Side-chain changes in an antibody Fv modelled against a leucine rich repeat-containing protein

The target was a leucine rich repeat-containing protein from Candidatus Electronema aureum.

Target sequence: MSKEEALRRIKEAAETGATELNLDFQKLTELPLELFQLTNLTCLALVHNHLTSLPPEIVQLTNLRELWLYGNPLTSPPIEIAYKGIKAIREYFAAAKEGTKE

Starting Fv, numbered sequentially along each chain: VH: EVQLVESGGGLVQPGRSLRLSCAASGFTFSDSRMHWVRQAPGKGLEWVSGISSGGSMIGYADSVKGRFTISRDNAKNSLYLQMNSLRAEDTALYYCAKVNSEGSGGGVGLDVWGQGTMVTVSS VL: DIQMTQSPSSVSASVGDRVTITCRATQGIEDLLAWYQQKPGKAPKLLIYAGSNLQSGVPSRFSGSGSGTDFTLTISSLQPEDFATYYCQQGYGPTWTFGGGTKVEIK

The predicted pose of the binder on its target:
């Protein structure tokens, strides 16, 4: 249900060149990869989903200025970083990339 | 310095219209959610309306829905409130306020407020 | 709409007292609640955001606690500059709401 509706909204946003996308209350446990092709987005709402993490690909949305994340069980990035906004999230992923050697 | 300056208030008769403006400076206005909050004389705070950084996600209090319109012009760093069909109960000091996180990343607090502009609706 | 019931409506206290103000939501709002201080003739000042996070520049005698429906603002040792009206505000729903306010007065 909700993944199908999320994909429909993403497709519509791609077709219209939308700069804002609402995916609130979609029961998402992960973000559809199609989302990261929407490079025109300035605002993304993901309120009240089931996301435990944001994928590093979120930083590909370089025009993103507003990212709504409350109501998700986030552990990566930690919720206190996520609440500081997209700039803090980009810094989190940049620091993780710089310090990561497995 | 971060500042919000409201203007456009005044004394108007019931049924008339006013347009409030809020000029923003000292921060990246286009990255911020903005809100109008009002306070009637001697009364508490009442949320009026909010608008997303891009202008397309808008909310209104039931008391103003259909009569008030929030808008923004990011090129002019300005927030607006068009108030139509004004009533005596709309009499209040109207504040412009900004959400306290860059890009609205889950903060729900309004950390910068203007001084307010007074709207008085009286015959 | 989510309604916020704030209590007490006023409290009379002395410098040095511990003051507790409560706010109750009509439905669960997680930790998406803010607290404000307002002095006469001034705009509100943000004290606490997201239930328990102290806003930069706010003294540590202020603290917020709670989640879900019941929230508390505590002033651990009241100072002369703390006599003001306090408001809670939820930001969970598509419409925001404030509590009715609590006036903290000098005894």
């Amino acid at each position: 249900m909700s993944k199908e509706e999320a994909l429909r909204r993403i497709k519509e946003a791609a077709e219209t060149g939308a700069t804002e996308l609402n995916l609130d209350f979609q029961k998402l446990t992960e973000l559809p990869l199609e989302l990261f092709q929407l490079t025109n987005l300035t605002c993304l709402a993901l309120v009240h989903n089931h996301l435990t993490s944001l994928p590093p690909e979120i930083v590909q949305l370089t025009n993103l200025r507003e990212l709504w994340l409350y109501g998700n069980p986030l552990t990566s990035p930690p919720i206190e970083i996520a609440y500081k906004g997209i700039k803090a999230i980009r810094e989190y992923f940049a620091a993780a990339k710089e310090g990561t050697k497995e | 310095e971060v500042q919000l300056v409201e203007s456009g208030g005044g004394l108007v008769q019931p049924g008339r219209s006013l347009r409030l403006s809020c000029a923003a400076s000292g921060f990246t206005f286009s990255d911020s959610r903005m809100h109008w909050v009002r306070q009637a004389p001697g009364k508490g705070l009442e949320w009026v309306s909010g608008i997303s950084s891009g202008g397309s996600m808008i909310g209104y209090a039931d008391s103003v829905k259909g009569r008030f319109t929030i808008s923004r012009d990011n090129a002019k760093n300005s927030l607006y409130l068009q108030m139509n069909s004004l009533r005596a109960e709309d009499t209040a000091l109207y504040y412009c306020a900004k959400v306290n996180s860059e890009g609205s990343g889950g903060g729900v607090g309004l950390d910068v407020w203007g001084q307010g502009t007074m709207v008085t609706v009286s015959s | 709409d989510i309604q916020m019931t704030q209590s007490p409506s006023s409290v009379s206290a002395s410098v040095g007292d511990r003051v507790t103000i409560t706010c109750r939501a009509t439905q669960g709002i997680e930790d998406l609640l803010a607290w404000y201080q307002q002095k006469p003739g001034k705009a509100p000042k943000l004290l606490i955001y997201a239930g328990s996070n102290l806003q930069s520049g706010v003294p540590s005698r202020f603290s917020g606690s709670g989640s879900g429906t019941d929230f508390t603002l505590t002033i651990s040792s009241l100072q002369p500059e703390d006599f003001a009206t306090y408001y809670c505000q939820q930001g969970y729903g598509p419409t925001w709401t404030f509590g009715g306010g609590t006036k903290v007065e000098i005894k």

All structures and binding outcomes described here were predicted by computation, not measured.

Variant 1. Heavy-chain R33→Q replaced a positive side chain in CDR-H1 with a shorter, neutral amide. The starting design, which served as the first template, had no reliable placement on the target, so R33 had no assignable partners. Predicted affinity decreased. The variant could not be placed reliably either, leaving no contacts to explain the loss.

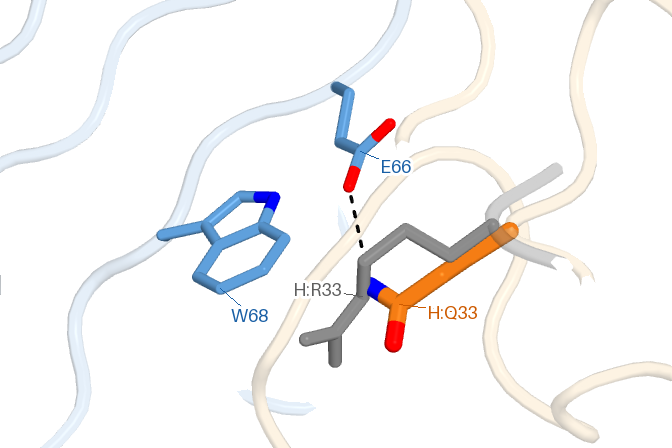
Heavy-chain R33→Q with target E66 and W68, showing the old side chain in gray, the new one in orange and target residues in blue. Only one of the repeated predictions is pictured each time, with dashes for its possible hydrogen bonds; a bond that most other predictions lack is treated as absent in the text.

Variant 2. Heavy-chain S52→Y and G55→E put an aromatic ring and a negative charge into CDR-H2, at positions with no established contacts. The modelled interaction got weaker. The binding orientation remained uncertain, and the effects of the two changes could not be separated.

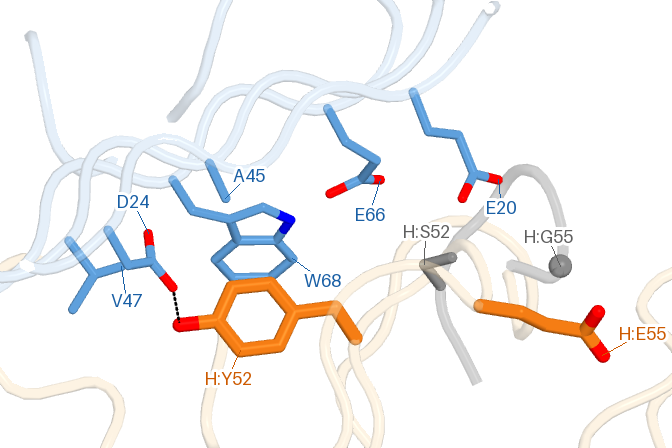
Heavy-chain S52→Y and G55→E with target residues including E20, E66 and W68.

Variant 3. Heavy-chain G107→D added a carboxylate to the glycine-rich CDR-H3, where G107 had no known partner. A decrease in predicted affinity followed. Replacing glycine restricts a loop's backbone, but with the complex still poorly defined, the cause could not be identified.

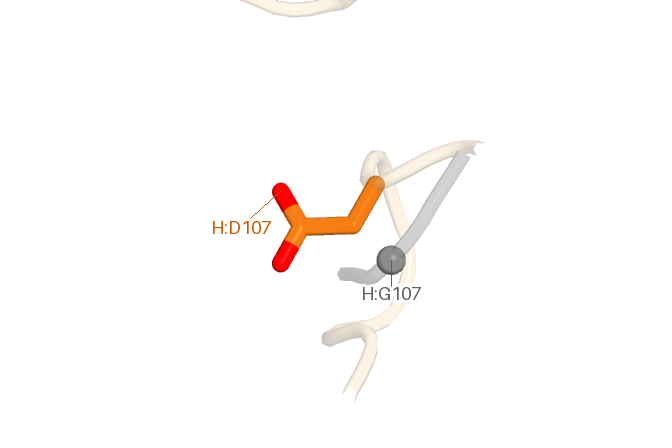
Heavy-chain G107→D, with the old binder laid onto the new pose and no target residue near enough to be drawn.

Variant 4. Heavy-chain G105→I placed a branched hydrophobic side chain in the same loop, again at a glycine whose contacts were unknown. The modelled interaction was weaker than the template's. No dependable pose emerged to show why.

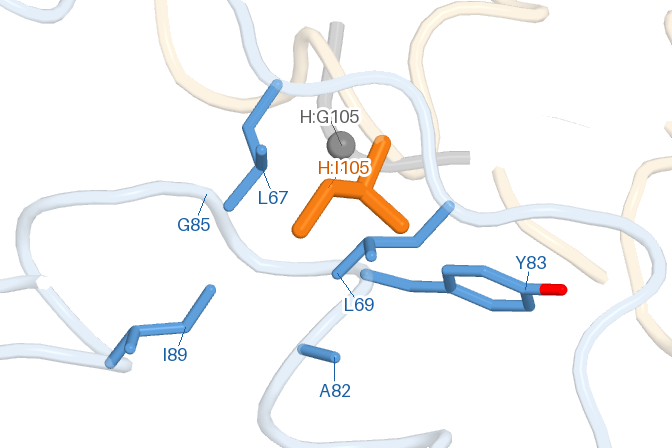
Heavy-chain G105→I with target residues including L67, L69 and Y83.

Variant 5. Heavy-chain R33→L removed the CDR-H1 charge, while light-chain L32→I shifted the branch point of a CDR-L1 side chain. Neither original residue had defined contacts. Together the changes lowered predicted affinity, and the placement stayed unresolved. Neither could be blamed individually, although both variants lacking R33 had now fallen below the template.

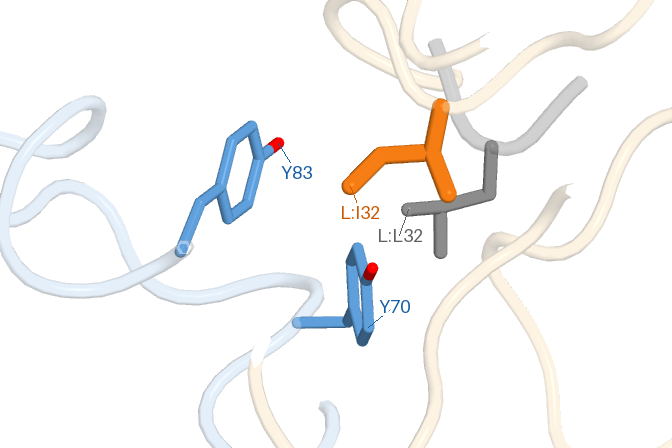
Light-chain L32→I with target Y70 and Y83.

Variant 6. Heavy-chain S53→R exchanged a small CDR-H2 hydroxyl, with no identified partner, for a long cationic side chain. The modelled interaction weakened. Arginine can pair with acidic residues, but the pose was too uncertain to establish any such pairing.

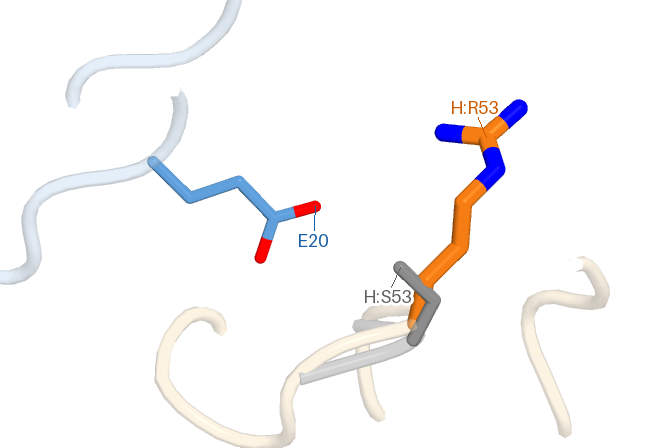
Heavy-chain S53→R with target E20, the old binder laid onto the new pose.

Variant 7. Heavy-chain S52→I made this CDR-H2 position larger and nonpolar; the serine's contacts were undetermined. Predicted affinity fell, again without a trustworthy pose. Both isoleucine and the tyrosine of variant 2 were bulkier than serine, which tentatively suggested that a small residue suited the position.

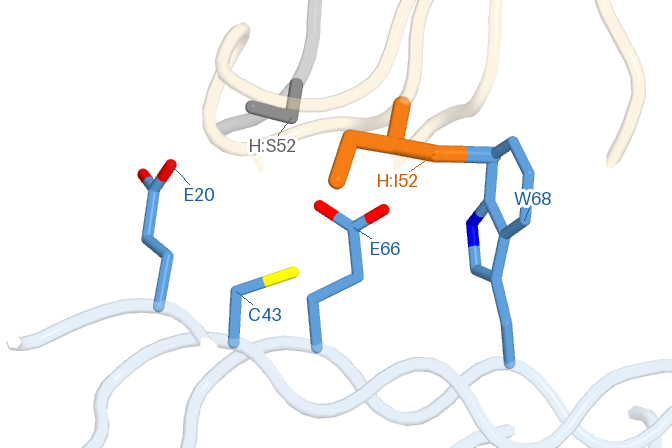
Heavy-chain S52→I with target E20, C43, E66 and W68.

Variant 8. Light-chain L32→Y replaced the CDR-L1 leucine, which had no assigned contacts, with an aromatic residue able to form hydrogen bonds. The result was a weaker modelled interaction. The uncertain placement offered no explanation, and the starting design remained the template.

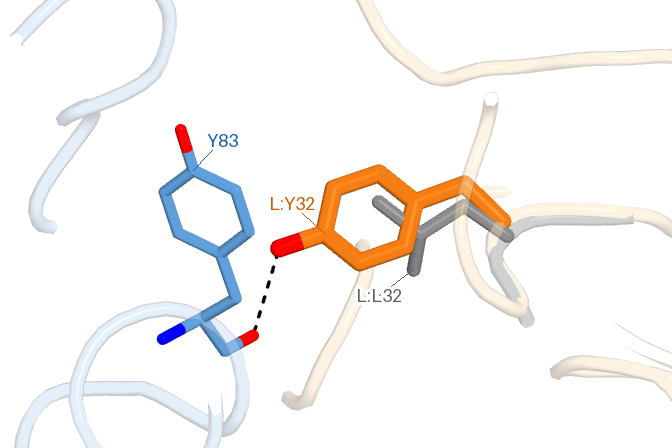
Light-chain L32→Y with target Y83, the old binder laid onto the new pose.

Variant 9. Heavy-chain M57→I in CDR-H2 was combined with light-chain N53→T in CDR-L2. Neither old residue had a known partner. Predicted affinity increased greatly, and this variant became the template. The Fv now adopted a well-defined pose, with heavy-chain I57 resting against target N22 and W68, both on strands, while light-chain T53 made no consistent contact. Isoleucine is less flexible than methionine and may have fitted this surface more snugly. That made it the likelier contributor, but neither change was tested alone.

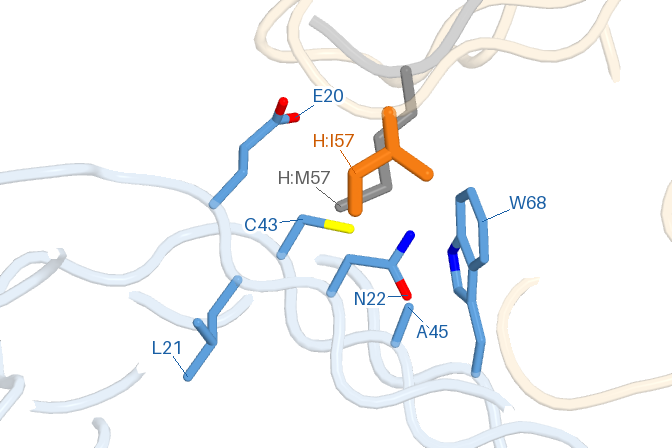
Heavy-chain M57→I with target residues including N22, C43 and W68.

Variant 10. Light-chain P94→L altered a CDR-L3 proline that only grazed F25 in a target loop. The modelled interaction got much weaker. The leucine lay against target W68 instead, yet this hydrophobic contact came with no net benefit. Proline constrains the backbone, so its main role may have been to hold CDR-L3 in shape.

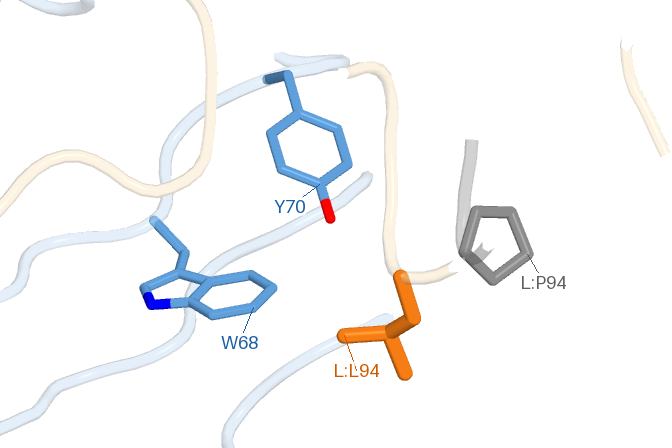
Light-chain P94→L with target W68 and Y70, the old binder laid onto the new pose.

Variant 11. Heavy-chain R33→K kept the positive charge at a position where arginine now lay against target E66 and W68 and formed a salt bridge with E66. Predicted affinity decreased sharply, and the defined pose was lost. Charge alone was apparently insufficient. Arginine's flat guanidinium group can pair with a carboxylate while lying against an aromatic ring, a combination that lysine, like the earlier glutamine and leucine, would reproduce poorly.

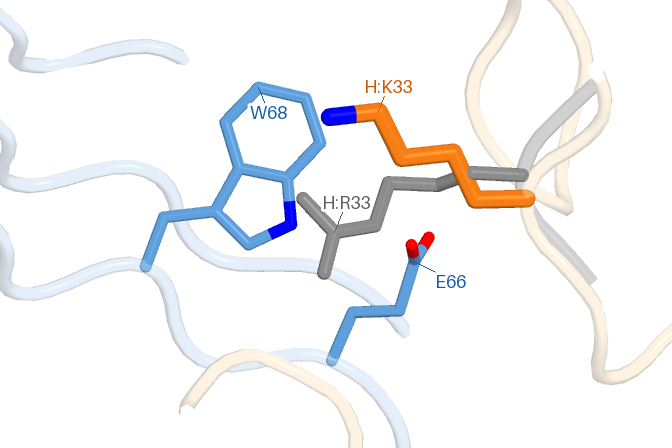
Heavy-chain R33→K with target E66 and W68.

Variant 12. Heavy-chain G54→T added a small branched side chain to a CDR-H2 glycine whose backbone hydrogen-bonded to target E20. The modelled interaction weakened greatly. The variant had no reliable placement. Threonine may have crowded the target or disfavored the loop conformation that presented the backbone to E20.

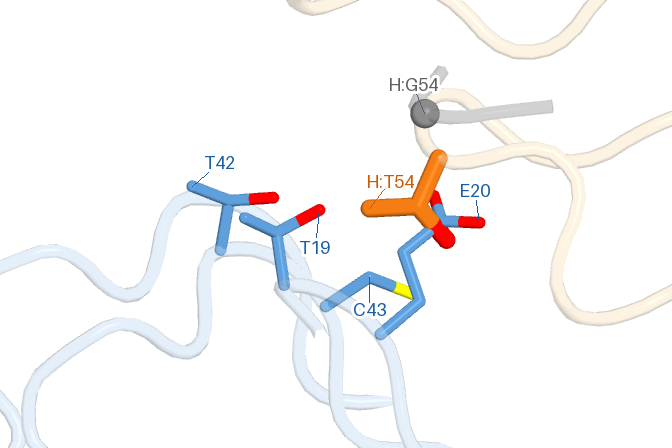
Heavy-chain G54→T with target T19, E20, T42 and C43, the variant laid onto the earlier design's pose.

Variant 13. Heavy-chain S53→R was paired with heavy-chain G105→F. In the template, S53 hydrogen-bonded to target E66, and the G105 backbone bonded to the backbones of target L69 and Y83. Predicted affinity dropped steeply, and the orientation became uncertain. Both small residues had made close polar contacts that larger ones could plausibly disrupt. This agreed with variants 4 and 6, although the contribution of each change here was unknown.

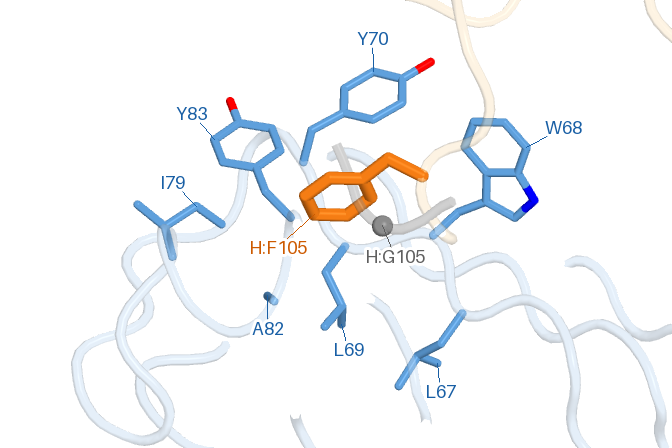
Heavy-chain G105→F with target residues including L69, Y70 and Y83.

Variant 14. Heavy-chain G54→F introduced an aromatic ring at the glycine whose backbone bonded to target E20. A much weaker modelled interaction resulted, with no settled pose. Since small, polar threonine and large, nonpolar phenylalanine had fared similarly, the position probably depended on glycine's compactness or backbone freedom.

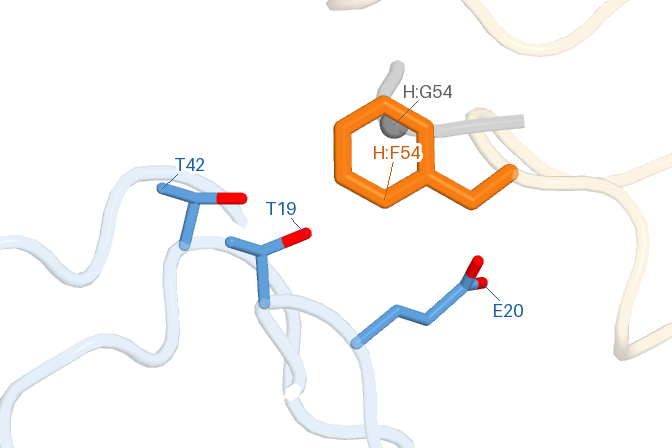
Heavy-chain G54→F with target T19, E20 and T42.

Variant 15. Light-chain D31→R reversed the charge of a CDR-L1 residue that made only marginal contact with Y83 on a target helix. Predicted affinity increased, and the change was carried into the template. R31 lay against Y83, as did neighboring light-chain L32, and light-chain Y92 gained contact with target Y70 and G71. The longer side chain probably covered the tyrosine ring better, and its positive charge may have suited a helix that also carried target E80.

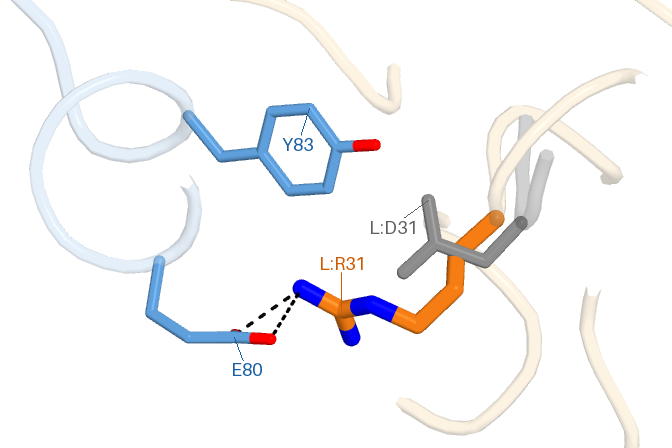
Light-chain D31→R with target E80 and Y83.

Variant 16. Light-chain R31→Y and P94→V replaced residues that rested against target Y83 and F25, respectively. The modelled interaction became far weaker. Y31 still contacted Y83, whereas V94 met target W68. Heavy-chain G105 lost its backbone hydrogen bond with target L69, and light-chain Y92 bonded to target H48 through its side chain instead of its backbone. The shift toward W68 echoed variant 10 and again suggested a structural role for proline, but the lost positive charge could also have mattered.

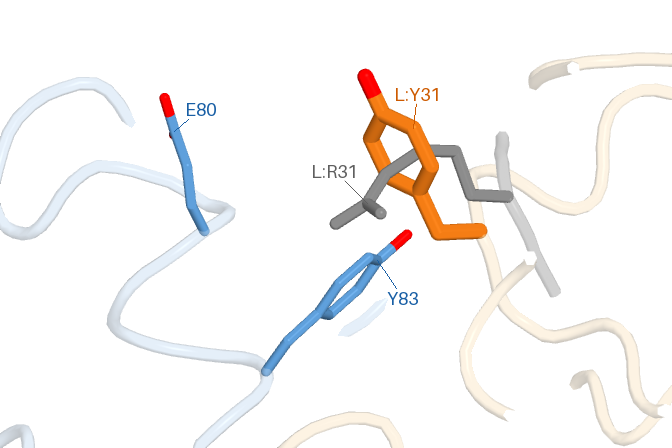
Light-chain R31→Y with target E80 and Y83.

Variant 17. Heavy-chain G103→E added an acidic side chain at a CDR-H3 position with no persistent target contact. The modelled interaction got stronger, and the change was kept. E103 made no persistent contact either, but the loop's other interactions shifted. Heavy-chain S104 now touched target E66 and hydrogen-bonded to the backbones of target L67 and K84. Heavy-chain G105 lost its bonds to target L69 and Y83, and heavy-chain S53 lost its bond to E66. The benefit was probably indirect, perhaps because replacing a glycine biased the loop toward another conformation.

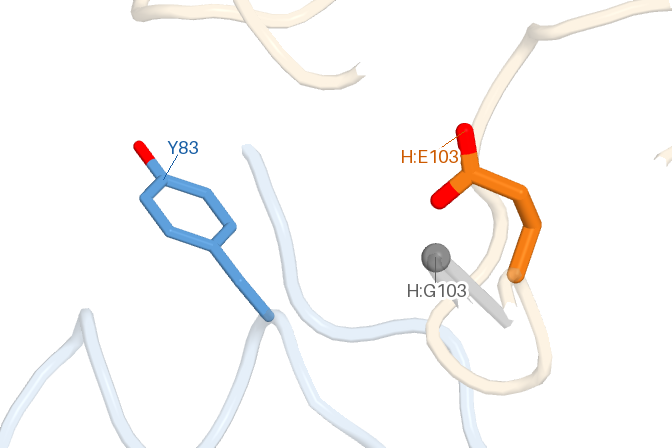
Heavy-chain G103→E with target Y83.

Variant 17 was the best design overall, with a confidently modelled interface and far higher predicted affinity than the starting Fv. It carried heavy-chain M57→I and G103→E together with light-chain D31→R and N53→T.

Final Fv: VH: EVQLVESGGGLVQPGRSLRLSCAASGFTFSDSRMHWVRQAPGKGLEWVSGISSGGSIIGYADSVKGRFTISRDNAKNSLYLQMNSLRAEDTALYYCAKVNSEESGGGVGLDVWGQGTMVTVSS VL: DIQMTQSPSSVSASVGDRVTITCRATQGIERLLAWYQQKPGKAPKLLIYAGSTLQSGVPSRFSGSGSGTDFTLTISSLQPEDFATYYCQQGYGPTWTFGGGTKVEIK

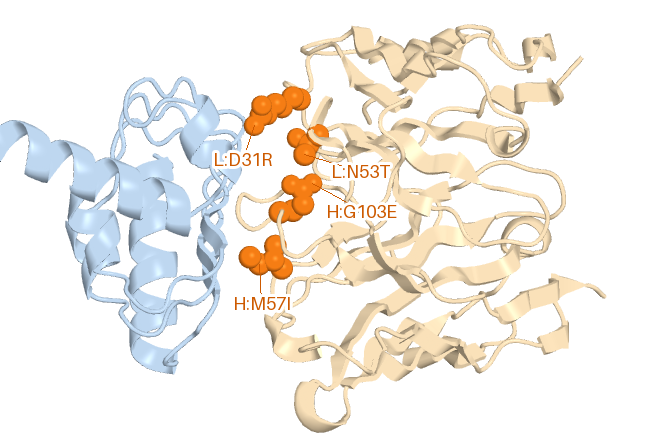
The final complex, with the target in pale blue, the binder in pale orange and side chains that differ from the start as orange spheres.

On the target's strands, the predictions favored arginine at heavy-chain 33, pairing with E66 and lying against W68, and isoleucine at heavy-chain 57, covering N22 and W68. Target E20 was held by a compact CDR-H2, through the hydroxyls of heavy-chain S52 and S56 and the backbones of G54, G55 and S56. Nearby, heavy-chain D31 formed a salt bridge with target R65, and heavy-chain S104 supplied a small polar residue that reached the backbones of target L67 and K84.

At the target's helix, the predictions favored a long, positive side chain at light-chain 31, which lay against Y83 and, in the final model, formed a salt bridge with E80. Light-chain E30 hydrogen-bonded to target Y83 and the G71 backbone. The target loops bearing H48, Y70 and G71 were met by the hydrophobic and aromatic side chains of light-chain L32 and Y92, and by backbone hydrogen bonds from light-chain G91 and Y92. Several of these residues were never varied, so their roles rested on the modelled contacts alone.

The predictions disfavored replacing heavy-chain R33, even with lysine, adding a side chain at heavy-chain G54, and exchanging light-chain P94 for an aliphatic residue. With less certainty, they also disfavored bulk at heavy-chain 52, 53 and 105. Overall, they favored a binder that matched the target's exposed charges, covered its aromatic rings and kept small residues where its loops approached most closely.